Q: A phenylalanine is the lone aromatic residue of this site on an acyl carrier protein from Actinomycetes, amid aliphatic and charged neighbors. The binder is a nanobody, and both chains are numbered sequentially.

The target sequence is MPESSDRAEVFEGLAHIISNILKIPLDRITEESRITDLALVESIKLLRIAGKMERQFGIELEDDVLFQKAPLGDIANEVVALRRAARDEQRSAA

The starting nanobody is EVQLVESGGGLVQAGDSLRLSCTASGRTSSIKSVAWFRQAPGKEREFVSVIFPRVDVTDYADSVRGRFSISADSAKNTVYLQMNSLKPEDTAVYYCAVSLRPRGGGWEIPSEYDHWGQGTQVTVSS

This is the structural model for those sequences.
């Protein structure tokens, strides 16, 4: 239940970040999309997308996560997992 | 802890070249990006250039693009800023800075950087 709601929030945020930085209409972005299929993307823009994701979701991404050409749904799954891990670390400090 | 030492500043004439160095020591394995900023008298710190060494990606302020080049020598924990075709407007104290934390997409913003060098003066006379 919370996982599916969290997942929807993450994918929506990811799609908005990509739409804004790559200037792609939001309705062309799906979970099956790969960033390299959506646009010819400079490496610097991939780093900007990753940075926005890290700030928005409070996570740390590997430097090359967006260079791996994974479907956006798989990237969203990874972000959800990283958010959960970050929350668990915070709780154990209490 | 990371410590940064800049060197290579000096007084030169317009049109000259100069190479700045930024050498890091301490916990350098956690460095995500290295940037150069500059500050002219009475102005705020201004982004000059950034390198992300692990993915070999660079970026530059528009005012220096095509004239300045940033590079890294990981074996020496050193980042270089090659400054060609210098102009009087390039006169400033140049600072290197490192980020150890997730990038916010704002690598042009000084508050995104965790450690700073002491600065090195570059003066370009006409």
């Amino acid at each position: 239940m919370p996982e599916s709601s969290d997942r929807a929030e993450v994918f929506e945020g990811l799609a908005h970040i990509i739409s804004n930085i790559l200037k792609i209409p939001l309705d062309r972005i799906t979970e099956e999309s790969r960033i390299t299929d959506l646009a010819l993307v400079e490496s610097i823009k991939l780093l900007r997308i990753a940075g926005k994701m890290e700030r928005q979701f409070g996570i740390e991404l590997e430097d090359d996560v967006l260079f791996q050409k994974a479907p956006l749904g798989d990237i969203a799954n990874e972000v959800v997992a990283l958010r959960r891990a970050a929350r668990d670390e915070q709780r154990s400090a209490a | 802890e990371v410590q940064l030492v800049e060197s290579g500043g000096g007084l030169v004439q317009a049109g000259d070249s100069l190479r700045l160095s930024c050498t890091a020591s301490g916990r350098t394995s956690s460095i995500k990006s290295v940037a150069w900023f500059r500050q002219a008298p009475g102005k705020e710190r201004e982004f000059v250039s950034v390198i992300f060494p692990r993915v070999d990606v660079t970026d530059y302020a528009d005012s220096v693009r095509g004239r300045f080049s940033i590079s890294a020598d990981s074996a020496k924990n050193t980042v270089y800023l090659q400054m060609n075709s210098l102009k009087p407007e390039d006169t400033a104290v140049y600072y290197c800075a490192v980020s150890l934390r997730p990038r916010g997409g704002g690598w042009e913003i000084p508050s995104e950087y965790d450690h700073w060098g002491q600065g090195t003066q570059v003066t370009v006379s006409s």

What kind of evidence is there?

A: Every structure and binding effect here is inferred by computation, not observed. The starting nanobody, our initial working design, has no reliably modelled placement on the target.

Q: What does mutating binder phenylalanine 52 to leucine, in CDR2, do?

A: It is computed to be unfavorable. Neither version docks convincingly, so contacts cannot say why.

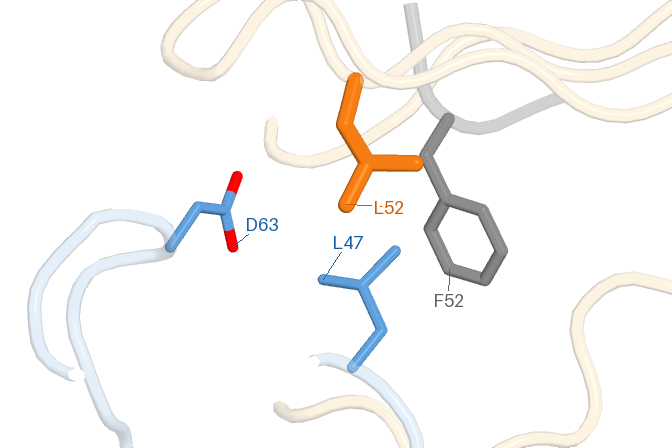
Phenylalanine 52 to leucine near target Leu47 and Asp63, with the old side chain gray, the new one orange and target residues blue. These views use one predicted model apiece and draw its polar contacts as dashes; a bond that most other predictions lack is treated as absent in the text.

Q: And valine 57 to tryptophan, in the same loop?

A: This candidate ranks lower. The side chain is much bulkier, but the pose stays too uncertain to blame crowding.

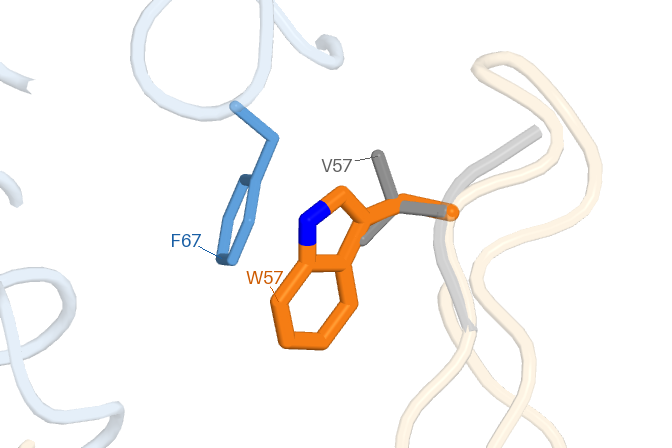
Valine 57 to tryptophan near target Phe67, with the old binder laid onto the new pose.

Q: What about glycine 104 to tyrosine, in CDR3?

A: The mutation is predicted to be neutral and is not kept. The nanobody still lacks a dependable placement.

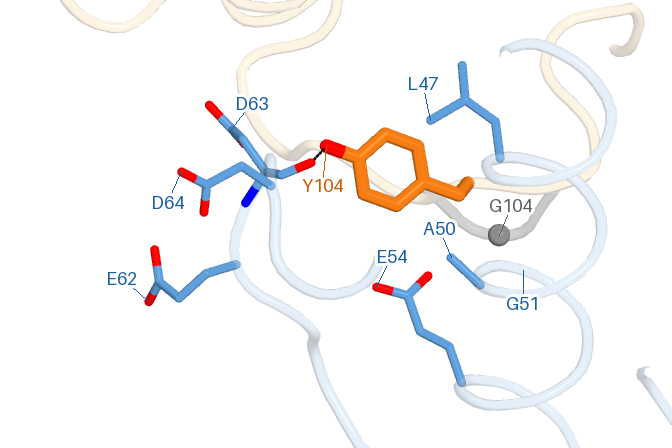
Glycine 104 to tyrosine near target Leu47, Glu54 and Asp63, with the old binder overlaid on the new pose.

Q: How does tryptophan 107 to tyrosine fare, also in CDR3?

A: It is predicted to be deleterious, with no trustworthy contacts to explain the drop.

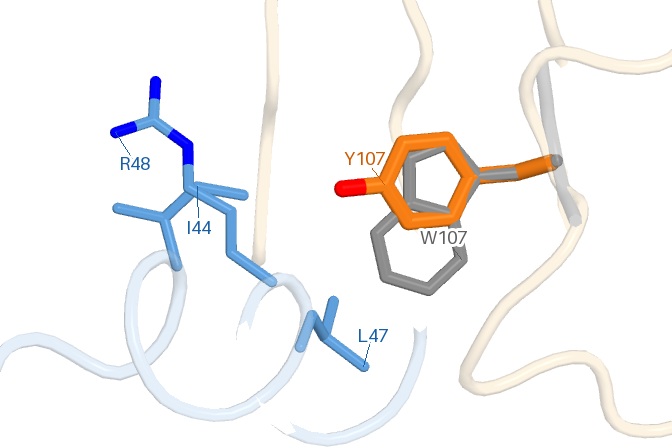
Tryptophan 107 to tyrosine near target Ile44, Leu47 and Arg48, with the old binder overlaid on the new pose.

Q: And glycine 104 to arginine?

A: The ranking is about the same. The added charge leaves the pose unresolved, and the starting sequence remains the working design.

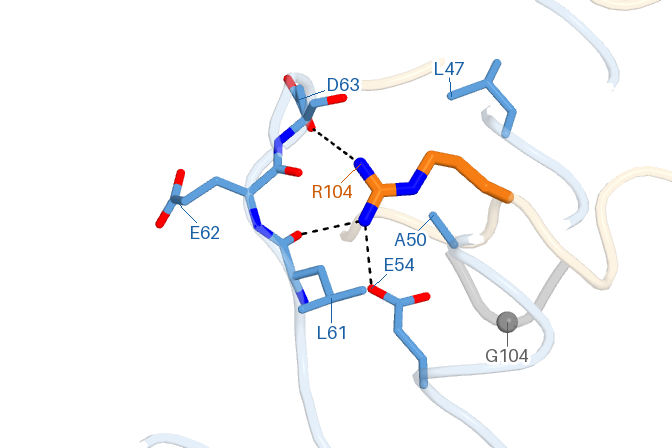
Glycine 104 to arginine near target Glu54, Glu62 and Asp63, with the old binder overlaid on the new pose.

Q: What happens with proline 102 to leucine, in CDR3?

A: The modelled interface improves, and this becomes the working design. A credible pose emerges, with Leu102 resting against target Ala50 and Glu54 and making a backbone hydrogen bond to Glu54. Replacing proline frees the backbone and restores an amide hydrogen, which may help the loop settle against this helix.

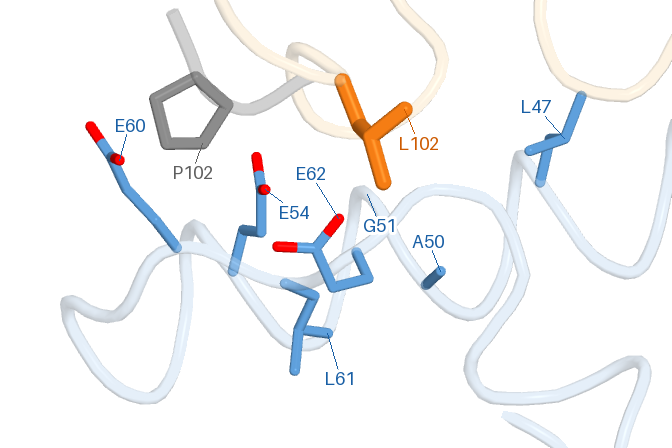
Proline 102 to leucine beside target Ala50, Gly51 and Glu54.

Q: From there, what of arginine 54 to isoleucine, in the binder's CDR2?

A: That is predicted to diminish binding. Isoleucine still touches target Asp63 but forfeits the arginine's salt bridge to target Glu62. This acidic loop appears to prefer a positive partner.

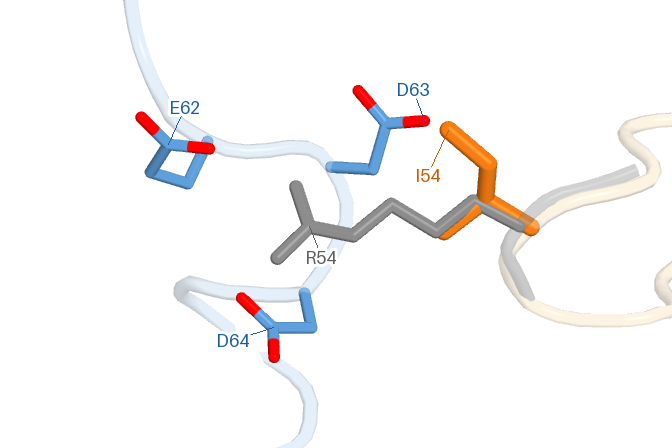
Arginine 54 to isoleucine beside target Glu62, Asp63 and Asp64.

Q: And lysine 32 to arginine, in CDR1?

A: It is computed to be favorable and is carried forward. Lysine pairs with target Asp63 and hydrogen-bonds to the backbone of target Leu61. Arginine keeps both and adds salt bridges to target Glu54 and Glu60, probably because its broad guanidinium group can engage several acids at once.

Binder Leu102 also reaches target Gly51. The gain comes despite lost salt bridges from binder Arg54, Asp59 and Arg101 to target Glu62, Arg48 and Glu60, respectively.

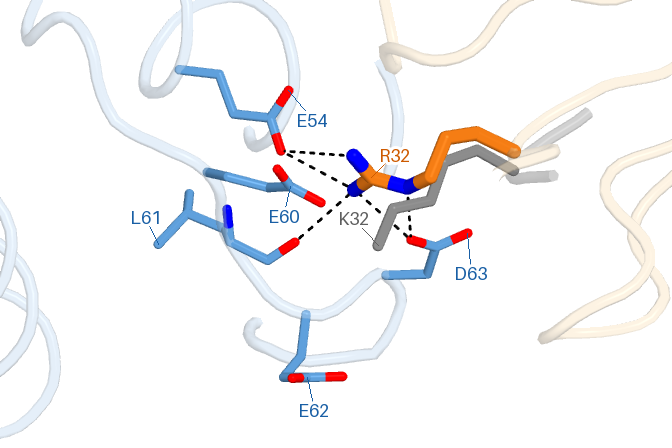
Lysine 32 to arginine among target Glu54, Glu60, Leu61 and Asp63.

Q: How does tryptophan 107 to tyrosine do in this background?

A: Here it is predicted to be neutral, so tryptophan stays. Both rings lie against target Ile44 and Arg48. Tyrosine gives up target Leu47 but hydrogen-bonds to Arg48, while binder Arg103 loses its backbone hydrogen bond to target Arg55. These changes may roughly cancel. The same mutation ranks lower in the starting sequence, so context matters.

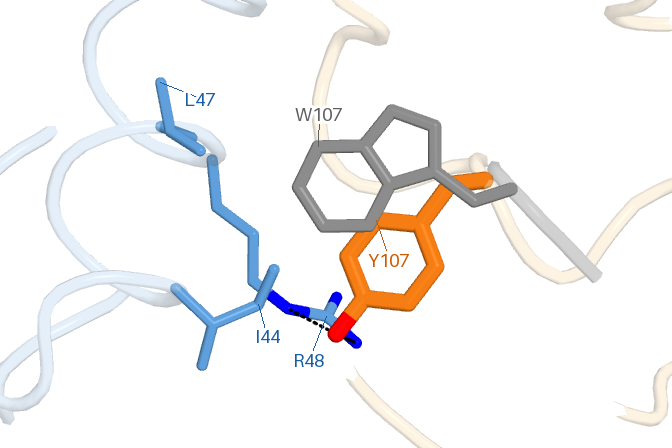
Tryptophan 107 to tyrosine beside target Ile44, Leu47 and Arg48.

Q: What about leucine 102 to arginine?

A: The candidate ranks lower. Arginine forms salt bridges with target Glu54 and Asp63 but abandons leucine's contacts with target Leu47, Ala50 and Gly51. Binder Arg54 also loses a salt bridge it now has with Asp63. The new charge plausibly competes for acids that already have partners, while leaving a nonpolar patch uncovered.

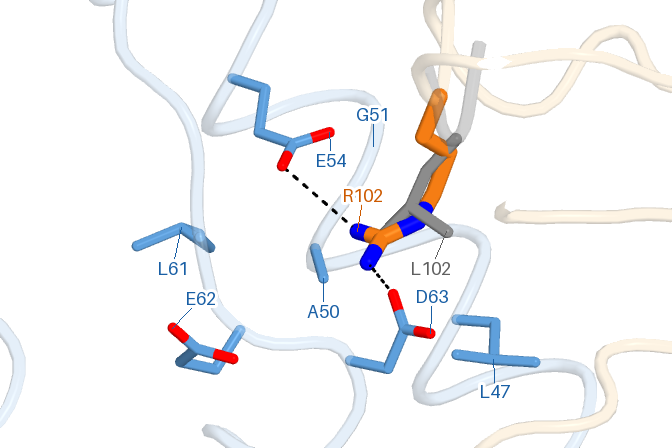
Leucine 102 to arginine near target Leu47, Ala50, Gly51, Glu54 and Asp63.

Q: And arginine 32 to tyrosine?

A: The modelled interface deteriorates sharply. Tyrosine merely leans on target Asp63, without the salt bridges or the hydrogen bond to target Leu61. Binder Val55 loses target Leu47 and Asp63, and binder Val57 loses target Phe67. Binder Arg101 pairs with target Glu60 again, apparently too little to compensate.

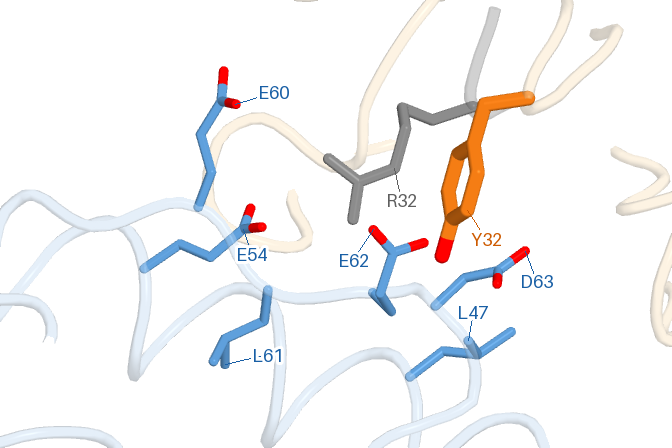
Arginine 32 to tyrosine near target Glu54, Glu60, Leu61 and Asp63.

Q: What does arginine 32 to glycine do?

A: It is predicted to be strongly deleterious. With the side chain gone, the nanobody no longer has a reliable pose. Together with the tyrosine result, this suggests that positive charge here anchors the complex.

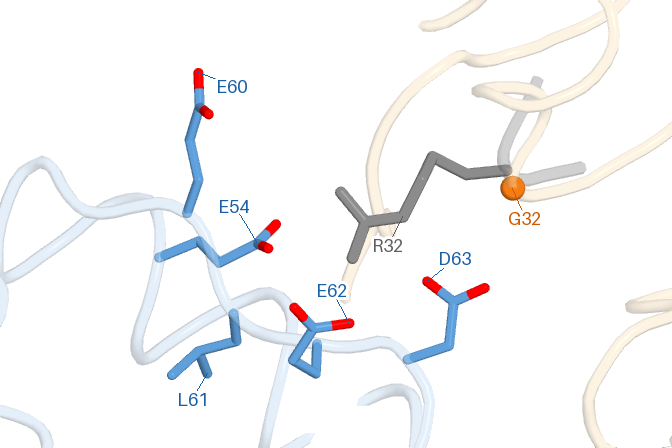
Arginine 32 to glycine near target Glu54, Glu60, Leu61 and Asp63.

Q: How about glycine 104 to leucine?

A: This ranks far lower. Glycine only grazes target Arg48, Gly51 and Lys52. Leucine makes firmer contact with Lys52, but binder Leu102 loses target Ala50 and Gly51, and binder Trp107 loses target Leu47. The added bulk may prop the loop away from the helix.

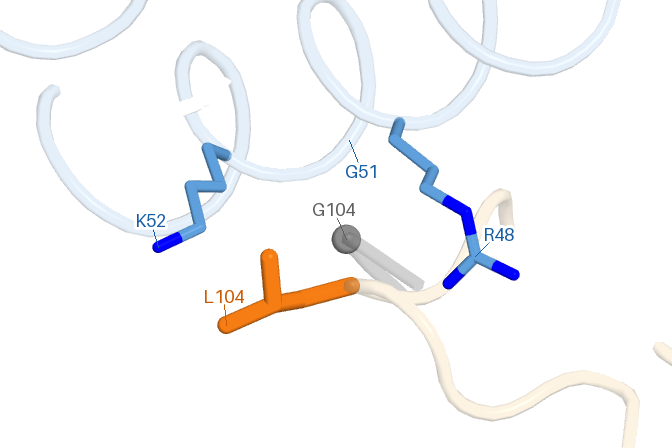
Glycine 104 to leucine beside target Arg48, Gly51 and Lys52.

Q: And binder phenylalanine 52 to methionine?

A: It is computed to be highly unfavorable. Both side chains touch target Ile44 and Leu47, so direct contacts do not explain it. Binder Leu102 loses target Gly51, and binder Arg103 loses its backbone hydrogen bond to target Arg55. Perhaps the rigid ring supports CDR3 in a way that methionine and leucine cannot.

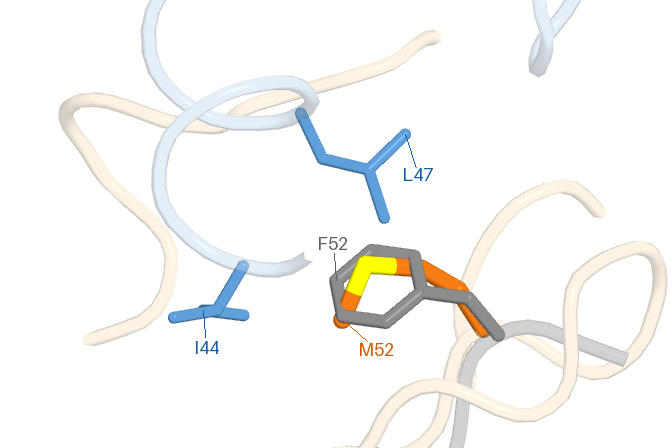
Phenylalanine 52 to methionine beside target Ile44 and Leu47.

Q: What of glycine 104 to tryptophan?

A: The mutation is predicted to diminish binding greatly, and the pose becomes uncertain. The docked loop seems to have little room here. Tyrosine and arginine may be neutral in the starting sequence only because it has no settled interface to disrupt.

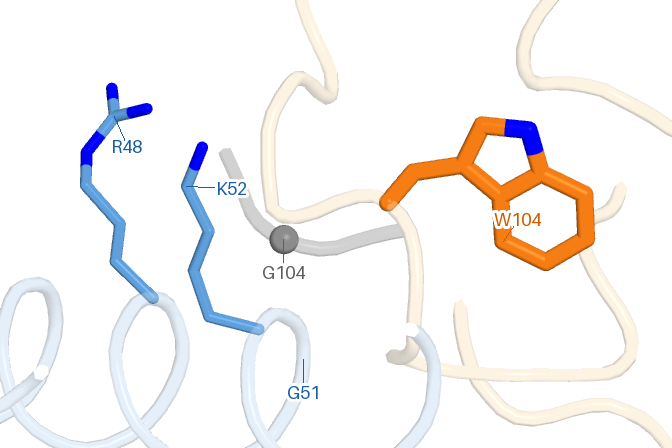
Glycine 104 to tryptophan near target Arg48, Gly51 and Lys52.

Q: And arginine 103 to histidine, in CDR3?

A: That is predicted to be beneficial, and it joins the working design. Arg103 makes a backbone hydrogen bond to target Arg55 but also puts two positive charges close together. The mostly uncharged histidine just brushes target Gly51. Relief of repulsion likely outweighs losing both that hydrogen bond and binder Leu102's contact with Gly51.

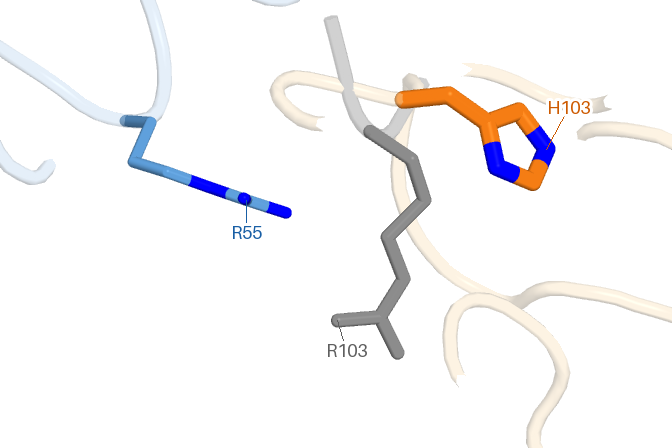
Arginine 103 to histidine near target Arg55.

Q: Which design comes out best overall?

A: The one combining proline 102 to leucine, lysine 32 to arginine and arginine 103 to histidine. It ranks far higher than the start, and its predicted interface is moderately confident.

Its sequence is EVQLVESGGGLVQAGDSLRLSCTASGRTSSIRSVAWFRQAPGKEREFVSVIFPRVDVTDYADSVRGRFSISADSAKNTVYLQMNSLKPEDTAVYYCAVSLRLHGGGWEIPSEYDHWGQGTQVTVSS

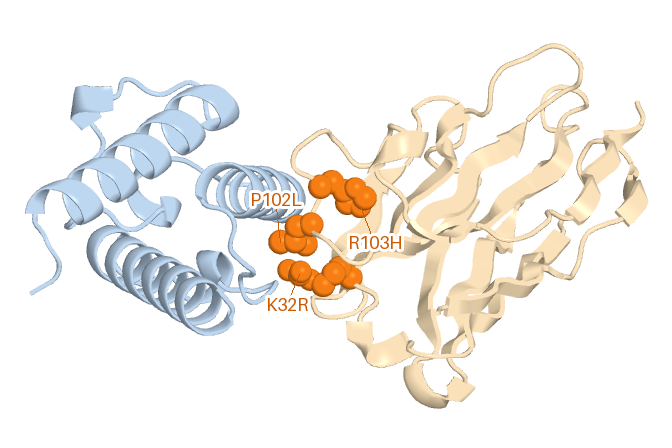
The whole final complex, with the target pale blue, the binder pale orange and side chains that differ from the start as orange spheres.

Q: What does this target want from a binder?

A: The predictions favor positive charge facing the target's acids. Binder Arg32 bridges target Glu54, Glu60 and Asp63 and bonds to the Leu61 backbone, while binder Arg54 also pairs with Asp63.

Alongside, they favor nonpolar cover. Binder Leu102 sits on target Ala50 and Glu54, and binder Phe52, Val55, Val57 and Trp107 share the patch formed by target Ile44, Leu47 and Phe67. Position 52 does best with its aromatic ring, whereas 107 tolerates tyrosine once the nanobody is docked.

By the target's basic residues, the models favor a small Gly104, whose backbone bonds to target Lys52, and histidine at 103. Binder Glu108 and Glu112 pair with target Arg48 and Arg55, though no candidate tests them.

The predictions argue against removing the charge at binder positions 32 or 54, proline or arginine at 102, bulk at 104, and a positive side chain next to target Arg55.